Antibody Fv variants against a Micromonospora transthyretin-like protein

Our target is a transthyretin/hydroxyisourate hydrolase domain-containing protein from Micromonospora.

The target sequence, possibly one domain of the protein: MTAPTCTFTRVLTKMEGCRYQMIGVRIIDGASGRPVPGVLVRLDGRDDRGWAPLMSGFTVNDGRLPALEELQVRRGAHQLMFDPSSYFAGLGAVAEYREFTVQIQVREIELDLRMAVYLNAAGFAVYGERG

The starting binder, an antibody Fv: VH: QVQLVQSGAEVKKPGASVKVSCKAFGYNFTALPMHWVRQAPGQGLEWVGWIQAGDGLTRYAQKFQGRVTMTRDTSISTAYMELSRLRSDDTAVYYCARLYFHVDEDYISWGQGTMVTVSS VL: DIQMTQSPSSVSASVGDRVTIACQASQYSFNLLNWYQQRPGKAPQLLIYAADELESGVPSRFSGSGSGTDFTLTINSLQPEDFATYYCQQFDDPLVTFGGGTKLEIK

Here is the predicted structure of the unmutated complex.
Amino acid sequence: MTAPTCTFTRVLTKMEGCRYQMIGVRIIDGASGRPVPGVLVRLDGRDDRGWAPLMSGFTVNDGRLPALEELQVRRGAHQLMFDPSSYFAGLGAVAEYREFTVQIQVREIELDLRMAVYLNAAGFAVYGERG
Amino acid sequence: QVQLVQSGAEVKKPGASVKVSCKAFGYNFTALPMHWVRQAPGQGLEWVGWIQAGDGLTRYAQKFQGRVTMTRDTSISTAYMELSRLRSDDTAVYYCARLYFHVDEDYISWGQGTMVTVSS
Amino acid sequence: DIQMTQSPSSVSASVGDRVTIACQASQYSFNLLNWYQQRPGKAPQLLIYAADELESGVPSRFSGSGSGTDFTLTINSLQPEDFATYYCQQFDDPLVTFGGGTKLEIK
């Protein structure tokens, strides 16, 4: 059984005919435990032609990206791309990595996917959170 | 429908200040930053800065640091840009804009512009 | 002042011609590059986002390409309504930068 086709409106808070999953992130400094603002994030979805861009933005003071949470995503493969380089530069630090990508599979409509992303200069860790 | 509606044209003398407003409709005002961009007559687009509508954090282009103040009132979904110590080369159309894409909505959108004329 | 490098600053072309406008970004930002068309007396209007994605309602004669730091806008089969000024725009963390503009004049 496949989910019915849904129509999006120009208003983010309204979905016609079905419920879709949303994706949320929060970015945390792994050493201090403080939220990390100003991280560039891009979300893509997979379609017939490859990766299609869905949204972009920067994390806010609590380490979240509210505009991402307002995007209703479809079932299928997605990728989140993060660039924390401005953050590490502001600390006077040199990270062992620059940008990174987290590929995810959206499997169930009606379940939110939330991720906690911990950043250190030596690496990063991404944890799923039950929503 | 997303819409950004700006305050009307202003005529100011050198040394004065101007405050331009931008009222947002049709989206969650606090979810996205508001950008300000100006355009002097016959010239290109020049980024002035942005304000995070939700928490009030601002970033300004270096050229405007110390002269520009951006604020917002979330209860009426309105962003403001105030430019002080005006001089004749501040004569321009000032736009508010959203510059991030979001496939569900046309999140990239511009206000109609506010002409600010600085003359003695 | 920080601006993207955009060329040419102006171009004169005939209806039906192919026109290409170039922008060079100062740094890589996930190809988050927008192209705008601005008609005299109007606010800029989005043509292309994310380097190569055509905005809804924009004619298919417009296309974007490029990656990394080098980007192009192409107009195939130029139409009379295409005379305008064109701008590229990128996020140059933590700032936003615009190209200097390209004025397209129809012969």

Every structure and every effect on binding described here is computed rather than measured.

1. We begin with H:F101H. The prefixes H: and L: mark the binder's heavy and light chains, each numbered sequentially, and unprefixed residues are the target's. H:Phe101, in CDR-H3, lies against target Pro53, Leu54, Met55 and Ser56, and its backbone hydrogen-bonds to that of Ser56. With histidine here, predicted binding deteriorates sharply versus the parent, meaning the best design so far. No reliable bound pose emerges, so we have no new contacts to inspect. Histidine is smaller and more polar than phenylalanine, and probably covers this largely nonpolar stretch poorly. We keep the phenylalanine.

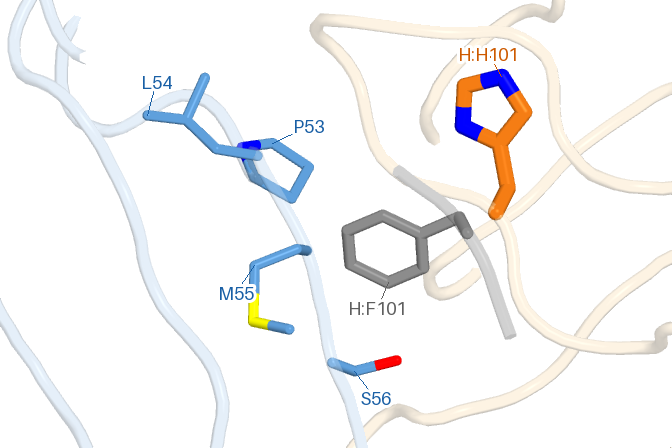
H:F101H laid onto the parent's pose, with the old side chain in gray, the new one in orange, and target Pro53, Leu54, Met55 and Ser56 in blue. Only one of the repeated predictions is pictured each time, with dashes for its possible hydrogen bonds; the text follows the consensus of the predictions, so the two can differ.

2. This design pairs H:Y107V with L:F30R. H:Tyr107, in CDR-H3, only grazes target Glu70. L:Phe30, in CDR-L1, rests among Leu40, Arg42, Met81, Phe82, Asp83 and Glu99, and its backbone hydrogen-bonds to Arg42. The double variant is predicted to lose much of its affinity, and we keep neither substitution. Its placement on the target is uncertain. Arginine at L:30 would replace a broad hydrophobic contact with a positive charge near Arg42, which is a plausible cause, but we cannot separate its effect from the valine's.

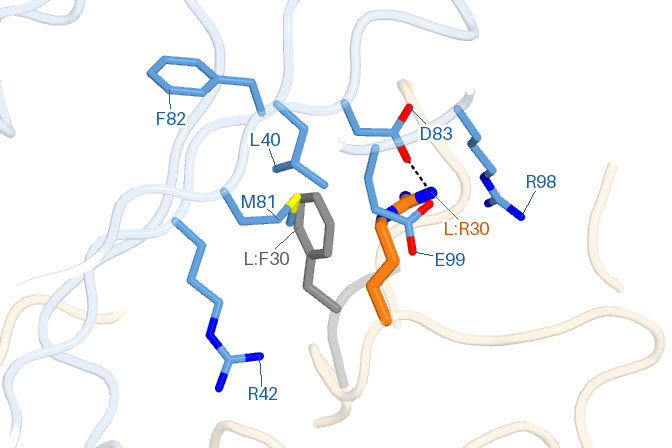
L:F30R with target Leu40, Arg42, Met81, Phe82, Asp83, Arg98 and Glu99.

3. Also in CDR-L1, we have L:Y28D, which replaces a tyrosine that just brushes target Glu99. Introducing L:Y28D is expected to lower binding to the target, so the tyrosine stays. There is no dependable pose for the variant. We can suppose that an aspartate near Glu99 brings two negative charges together, in which case even a light contact limits what a position can accept.

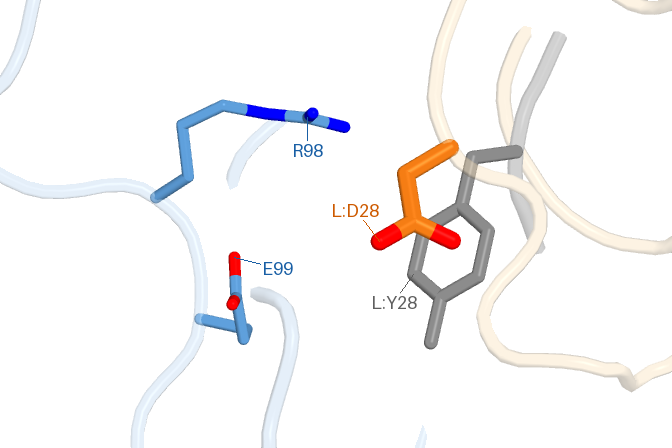
L:Y28D with target Arg98 and Glu99.

4. Now consider H:Y100A, in CDR-H3. The parent's tyrosine lies along a target strand, over Ser56, Gly57 and Phe58. If this substitution is made, predicted binding is far poorer, and we leave it behind. The variant cannot be placed with confidence. Glycine has no side chain, so Gly57 offers a flat surface that a ring can cover while also reaching Phe58. Alanine's single methyl group is presumably too small for either job.

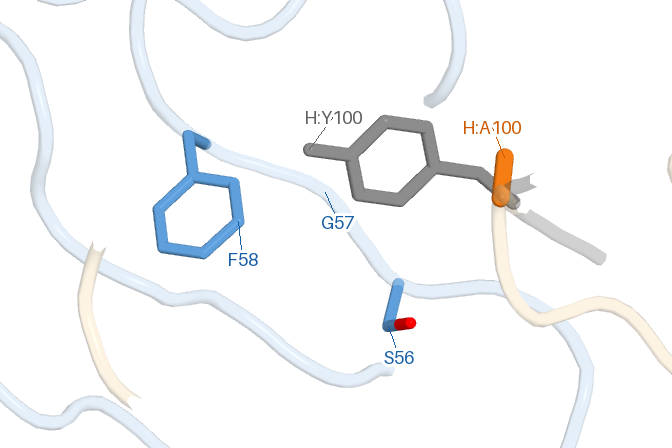
H:Y100A with target Ser56, Gly57 and Phe58.

5. Next door, H:F101V puts a branched aliphatic side chain in place of the ring that spans target Pro53 to Ser56. As for this substitution, the binder ends up binding much worse in the prediction, and the parent stands. Again we lack a trustworthy pose. Valine is hydrophobic, so being nonpolar appears to be insufficient here. The position probably also needs the reach and flat face of phenylalanine.

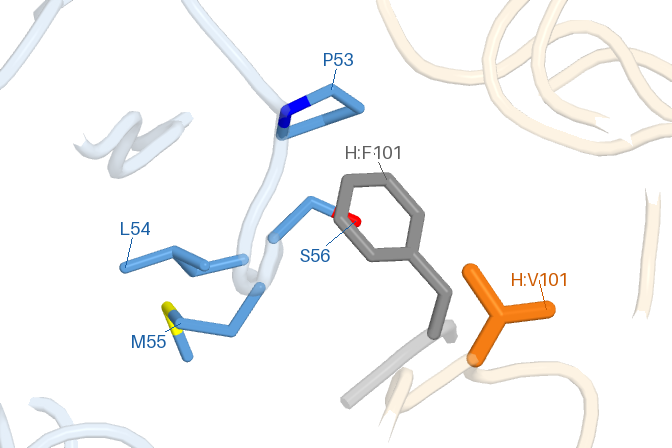
H:F101V laid onto the parent's pose, with target Pro53, Leu54, Met55 and Ser56.

6. At the same position, H:F101S offers a small hydroxyl side chain to target Pro53, Leu54, Met55 and Ser56 in place of the phenyl ring. Computed binding deteriorates steeply versus the parent, and H:Phe101 stays. No convincing complex is modelled. Histidine, valine and serine could all, in principle, make the backbone hydrogen bond to Ser56. Their shared result suggests that a large nonpolar ring is what holds this part of the loop against the strand.

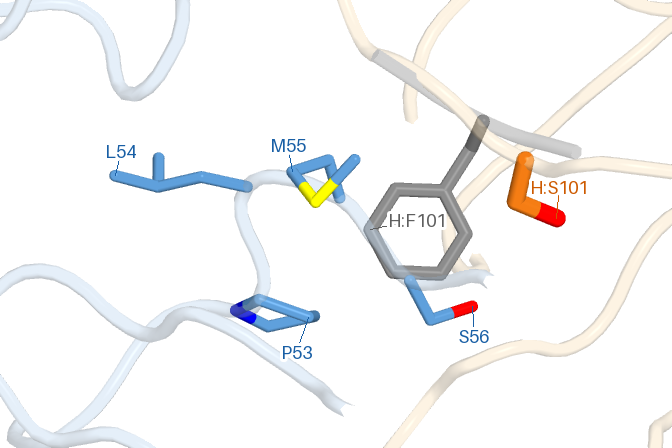
H:F101S with the target stretch from Pro53 to Ser56.

7. We move to CDR-H2 for H:G54Y. The glycine has no consistent contact with the target. The H:G54Y variant is predicted to gain affinity, and it becomes the parent. The tyrosine settles against target Val60 and Pro66 and hydrogen-bonds to Arg64. Its two kinds of chemistry seem to suit this spot, with a ring for the two nonpolar side chains and a hydroxyl for their polar neighbour.

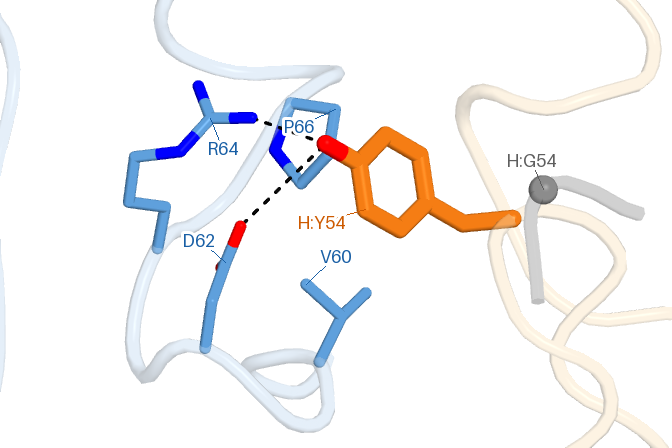
H:G54Y with target Val60, Asp62, Arg64 and Pro66.

8. Here H:Y54D comes together with L:E53Y. The first replaces the tyrosine we just saw on target Val60, Pro66 and Arg64, and the second replaces a CDR-L2 glutamate that leans on Pro53. Introducing the pair is expected to leave binding about intact, and the parent is unchanged. H:Asp54 hardly reaches Val60 and Pro66, L:Tyr53 maintains the contact with Pro53, and elsewhere L:Asp93 stops packing against Ser86. A ring on Pro53 might offset a loss at H:54, but this design alone cannot distinguish cancelling effects from two neutral ones.

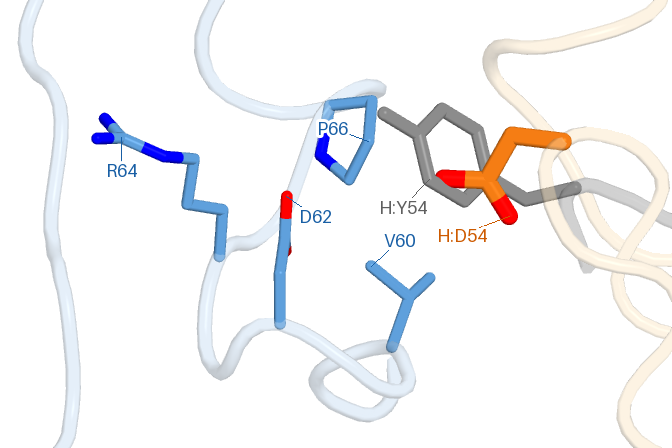
H:Y54D with target Val60, Asp62, Arg64 and Pro66.

9. The substitution H:D55S shortens a CDR-H2 aspartate that sits against target Asn61 and hydrogen-bonds to both its side chain and its backbone. If it is made, binding is predicted to be much poorer, so we retain the aspartate. The variant has no well-defined position on the target. Serine can form hydrogen bonds too, but one short hydroxyl probably cannot stand in for a carboxylate that engages Asn61 at two points.

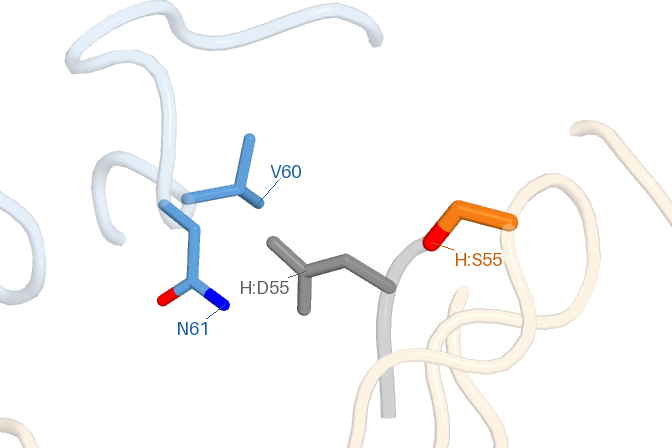
H:D55S with target Val60 and Asn61.

10. Further along CDR-H2 is H:L57F, at a leucine that also rests on target Asn61. As for H:L57F, the modelled binder ends up binding about as well as before, and we stay with leucine. The phenylalanine touches Pro37 as well as Asn61, and a hydrogen bond appears between the backbones of H:Ala31 and target Ala67. These added contacts bring no clear benefit, which suggests that extra packing at H:57 matters little.

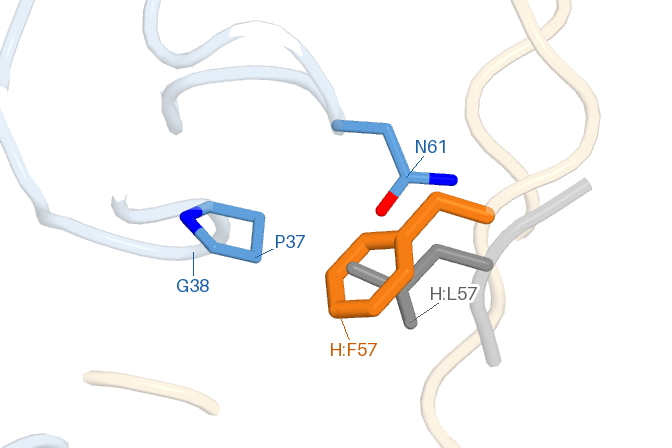
H:L57F with target Pro37, Gly38 and Asn61.

11. This design combines H:E105Y in CDR-H3 with L:F91I in CDR-L3. The glutamate has no stable partner on the target, and the phenylalanine only skims Leu40 and Phe58 in the current parent. With both substitutions, predicted binding improves over the parent, and we carry both forward. H:Tyr105 hydrogen-bonds to Glu70, while L:Ile91 makes only glancing contact with Leu40. Replacing an acid with a hydrogen-bond donor near Glu70 is a reasonable explanation, although neither substitution is tested alone and the isoleucine may contribute.

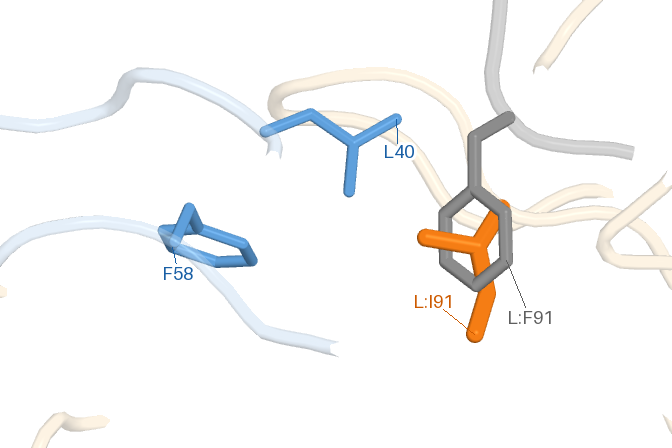
L:F91I with target Leu40 and Phe58.

12. Next in CDR-L3 is L:D92Y, at an aspartate that lies close to another, target Asp83. The L:D92Y variant gains affinity in the prediction and takes over as the parent. The tyrosine packs against Leu40 and Asp83 and hydrogen-bonds to the latter, so it probably turns a repulsion into a favorable contact. Other contacts shift too. L:Tyr28 now lies on Arg98 and hydrogen-bonds to Glu99, and H:Asp104 packs against Gln72. Meanwhile, L:Phe30 gives up Leu40, Phe82 and its backbone hydrogen bond to Arg42, so the gain may reflect the balance of all these changes.

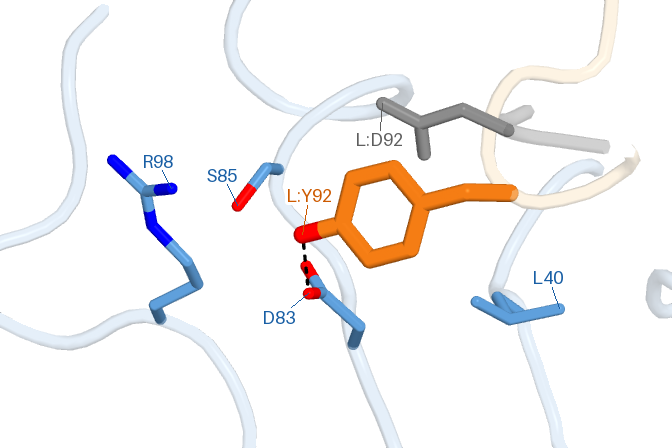
L:D92Y with target Leu40, Asp83, Ser85 and Arg98.

13. Now take L:F30E with L:Y49W. In this parent L:Phe30 rests on target Arg42 and Met81, and the framework residue L:Tyr49 lightly touches Pro53. Introducing the two is predicted to lower binding greatly, and both are dropped. L:Glu30 forms a salt bridge and a backbone hydrogen bond with Arg42, but it also sits near the negative Glu99 and no longer covers Met81. L:Trp49 lies against Pro53. Elsewhere, L:Tyr28 loses its hydrogen bond to Glu99, and H:Asp104 its packing on Gln72. The salt bridge may be poor compensation for a lost ring and a new repulsion. Both designs with a charge at L:30 fare badly, though each carries a second substitution that could share the blame.

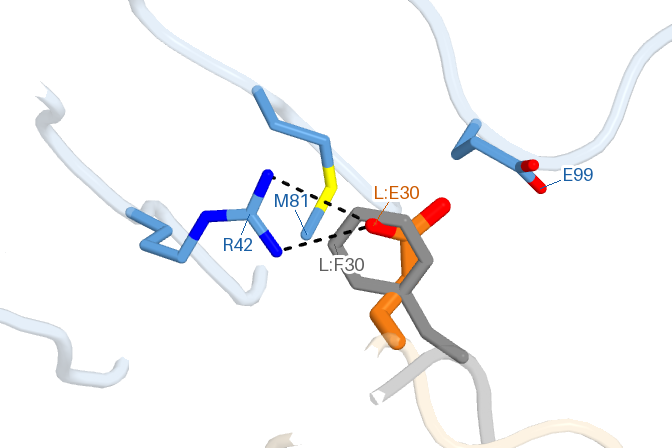
L:F30E with target Arg42, Met81 and Glu99.

14. Back in CDR-H2, H:L57N replaces a leucine that is now in only faint contact with target Pro37 and Asn61. If it is made, binding is expected to be comparable, and the parent keeps its leucine. The asparagine sits against Asn61, and H:Leu32 picks up Ala67. Three packing contacts fade: H:Tyr100 with Gly57, H:Asp104 with Gln72, and L:Phe30 with Arg42. Since aliphatic, aromatic and polar side chains fare alike, H:57 looks like a tolerant position.

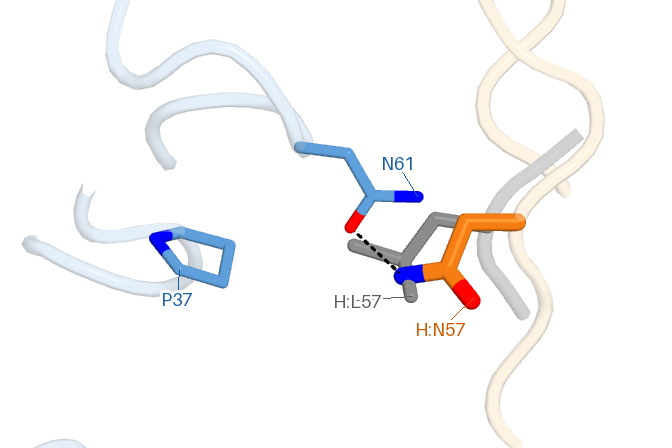
H:L57N with target Pro37 and Asn61.

15. Here we have H:Y54D by itself. The parent's tyrosine covers target Val60 and Pro66 and hydrogen-bonds to Asp62 and Arg64. As for this substitution, the binder ends up with far worse predicted binding, so the tyrosine stays. No reliable pose is found. Aspartate would remove the ring's packing and bring a negative charge toward Asp62. Yet the same substitution is tolerated in design 8. L:E53Y may compensate there, or the cost may depend on the parent, which now differs at three positions; the contacts do not settle which.

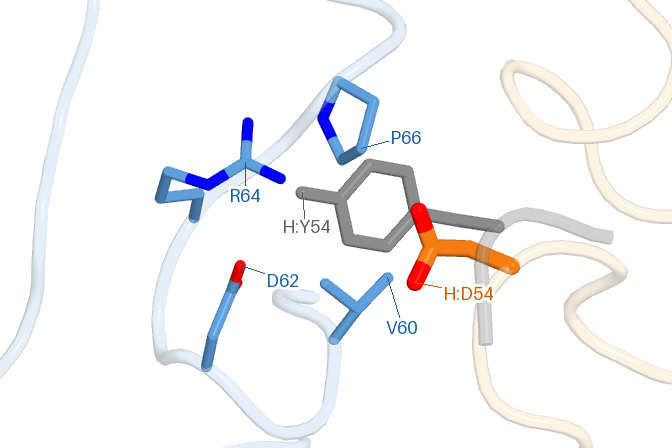
H:Y54D with the target's Val60, Asp62, Arg64 and Pro66.

The best design overall is design 12, which carries H:G54Y, H:E105Y, L:F91I and L:D92Y. It is predicted to bind far better than the starting Fv, and its interface is modelled with confidence.

Its sequence: VH: QVQLVQSGAEVKKPGASVKVSCKAFGYNFTALPMHWVRQAPGQGLEWVGWIQAYDGLTRYAQKFQGRVTMTRDTSISTAYMELSRLRSDDTAVYYCARLYFHVDYDYISWGQGTMVTVSS VL: DIQMTQSPSSVSASVGDRVTIACQASQYSFNLLNWYQQRPGKAPQLLIYAADELESGVPSRFSGSGSGTDFTLTINSLQPEDFATYYCQQIYDPLVTFGGGTKLEIK

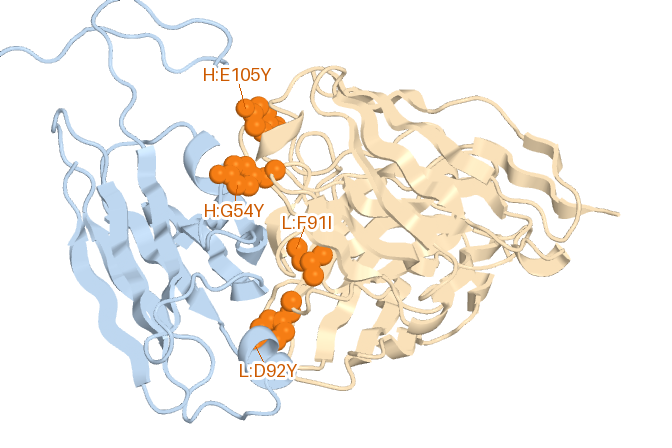
The whole final complex, with the target in pale blue, the binder in pale orange, and the side chains that differ from the start as orange spheres.

So what does this target want from a binder? At the centre, the predictions favor large aromatic side chains at H:100 and H:101, lying along the target strand from Pro53 to Phe58, with backbone hydrogen bonds from H:Phe101 to Ser56 and from H:Val103 to Leu54. In the same loop, H:His102 contacts Met55, Ala67 and Leu71, and H:Asp104 forms a salt bridge with Arg74, although neither is varied here. In CDR-H2, they favor tyrosine at H:54 for Val60, Pro66 and the polar residues beside them, and aspartate at H:55 for Asn61. Position H:57 accepts leucine, phenylalanine or asparagine about equally.

Facing the target's acids, the predictions favor tyrosines that can donate a hydrogen bond: L:92 at Asp83, L:28 at Glu99 and, less certainly, H:105 at Glu70, which is tested only alongside isoleucine at L:91. They also lean toward keeping phenylalanine at L:30, over Arg42 and Met81. What they advise against is a smaller or more polar side chain at H:100 or H:101, serine at H:55, a carboxylate at L:28 or L:92, aspartate as a lone substitution at H:54, and probably a charge of either sign at L:30.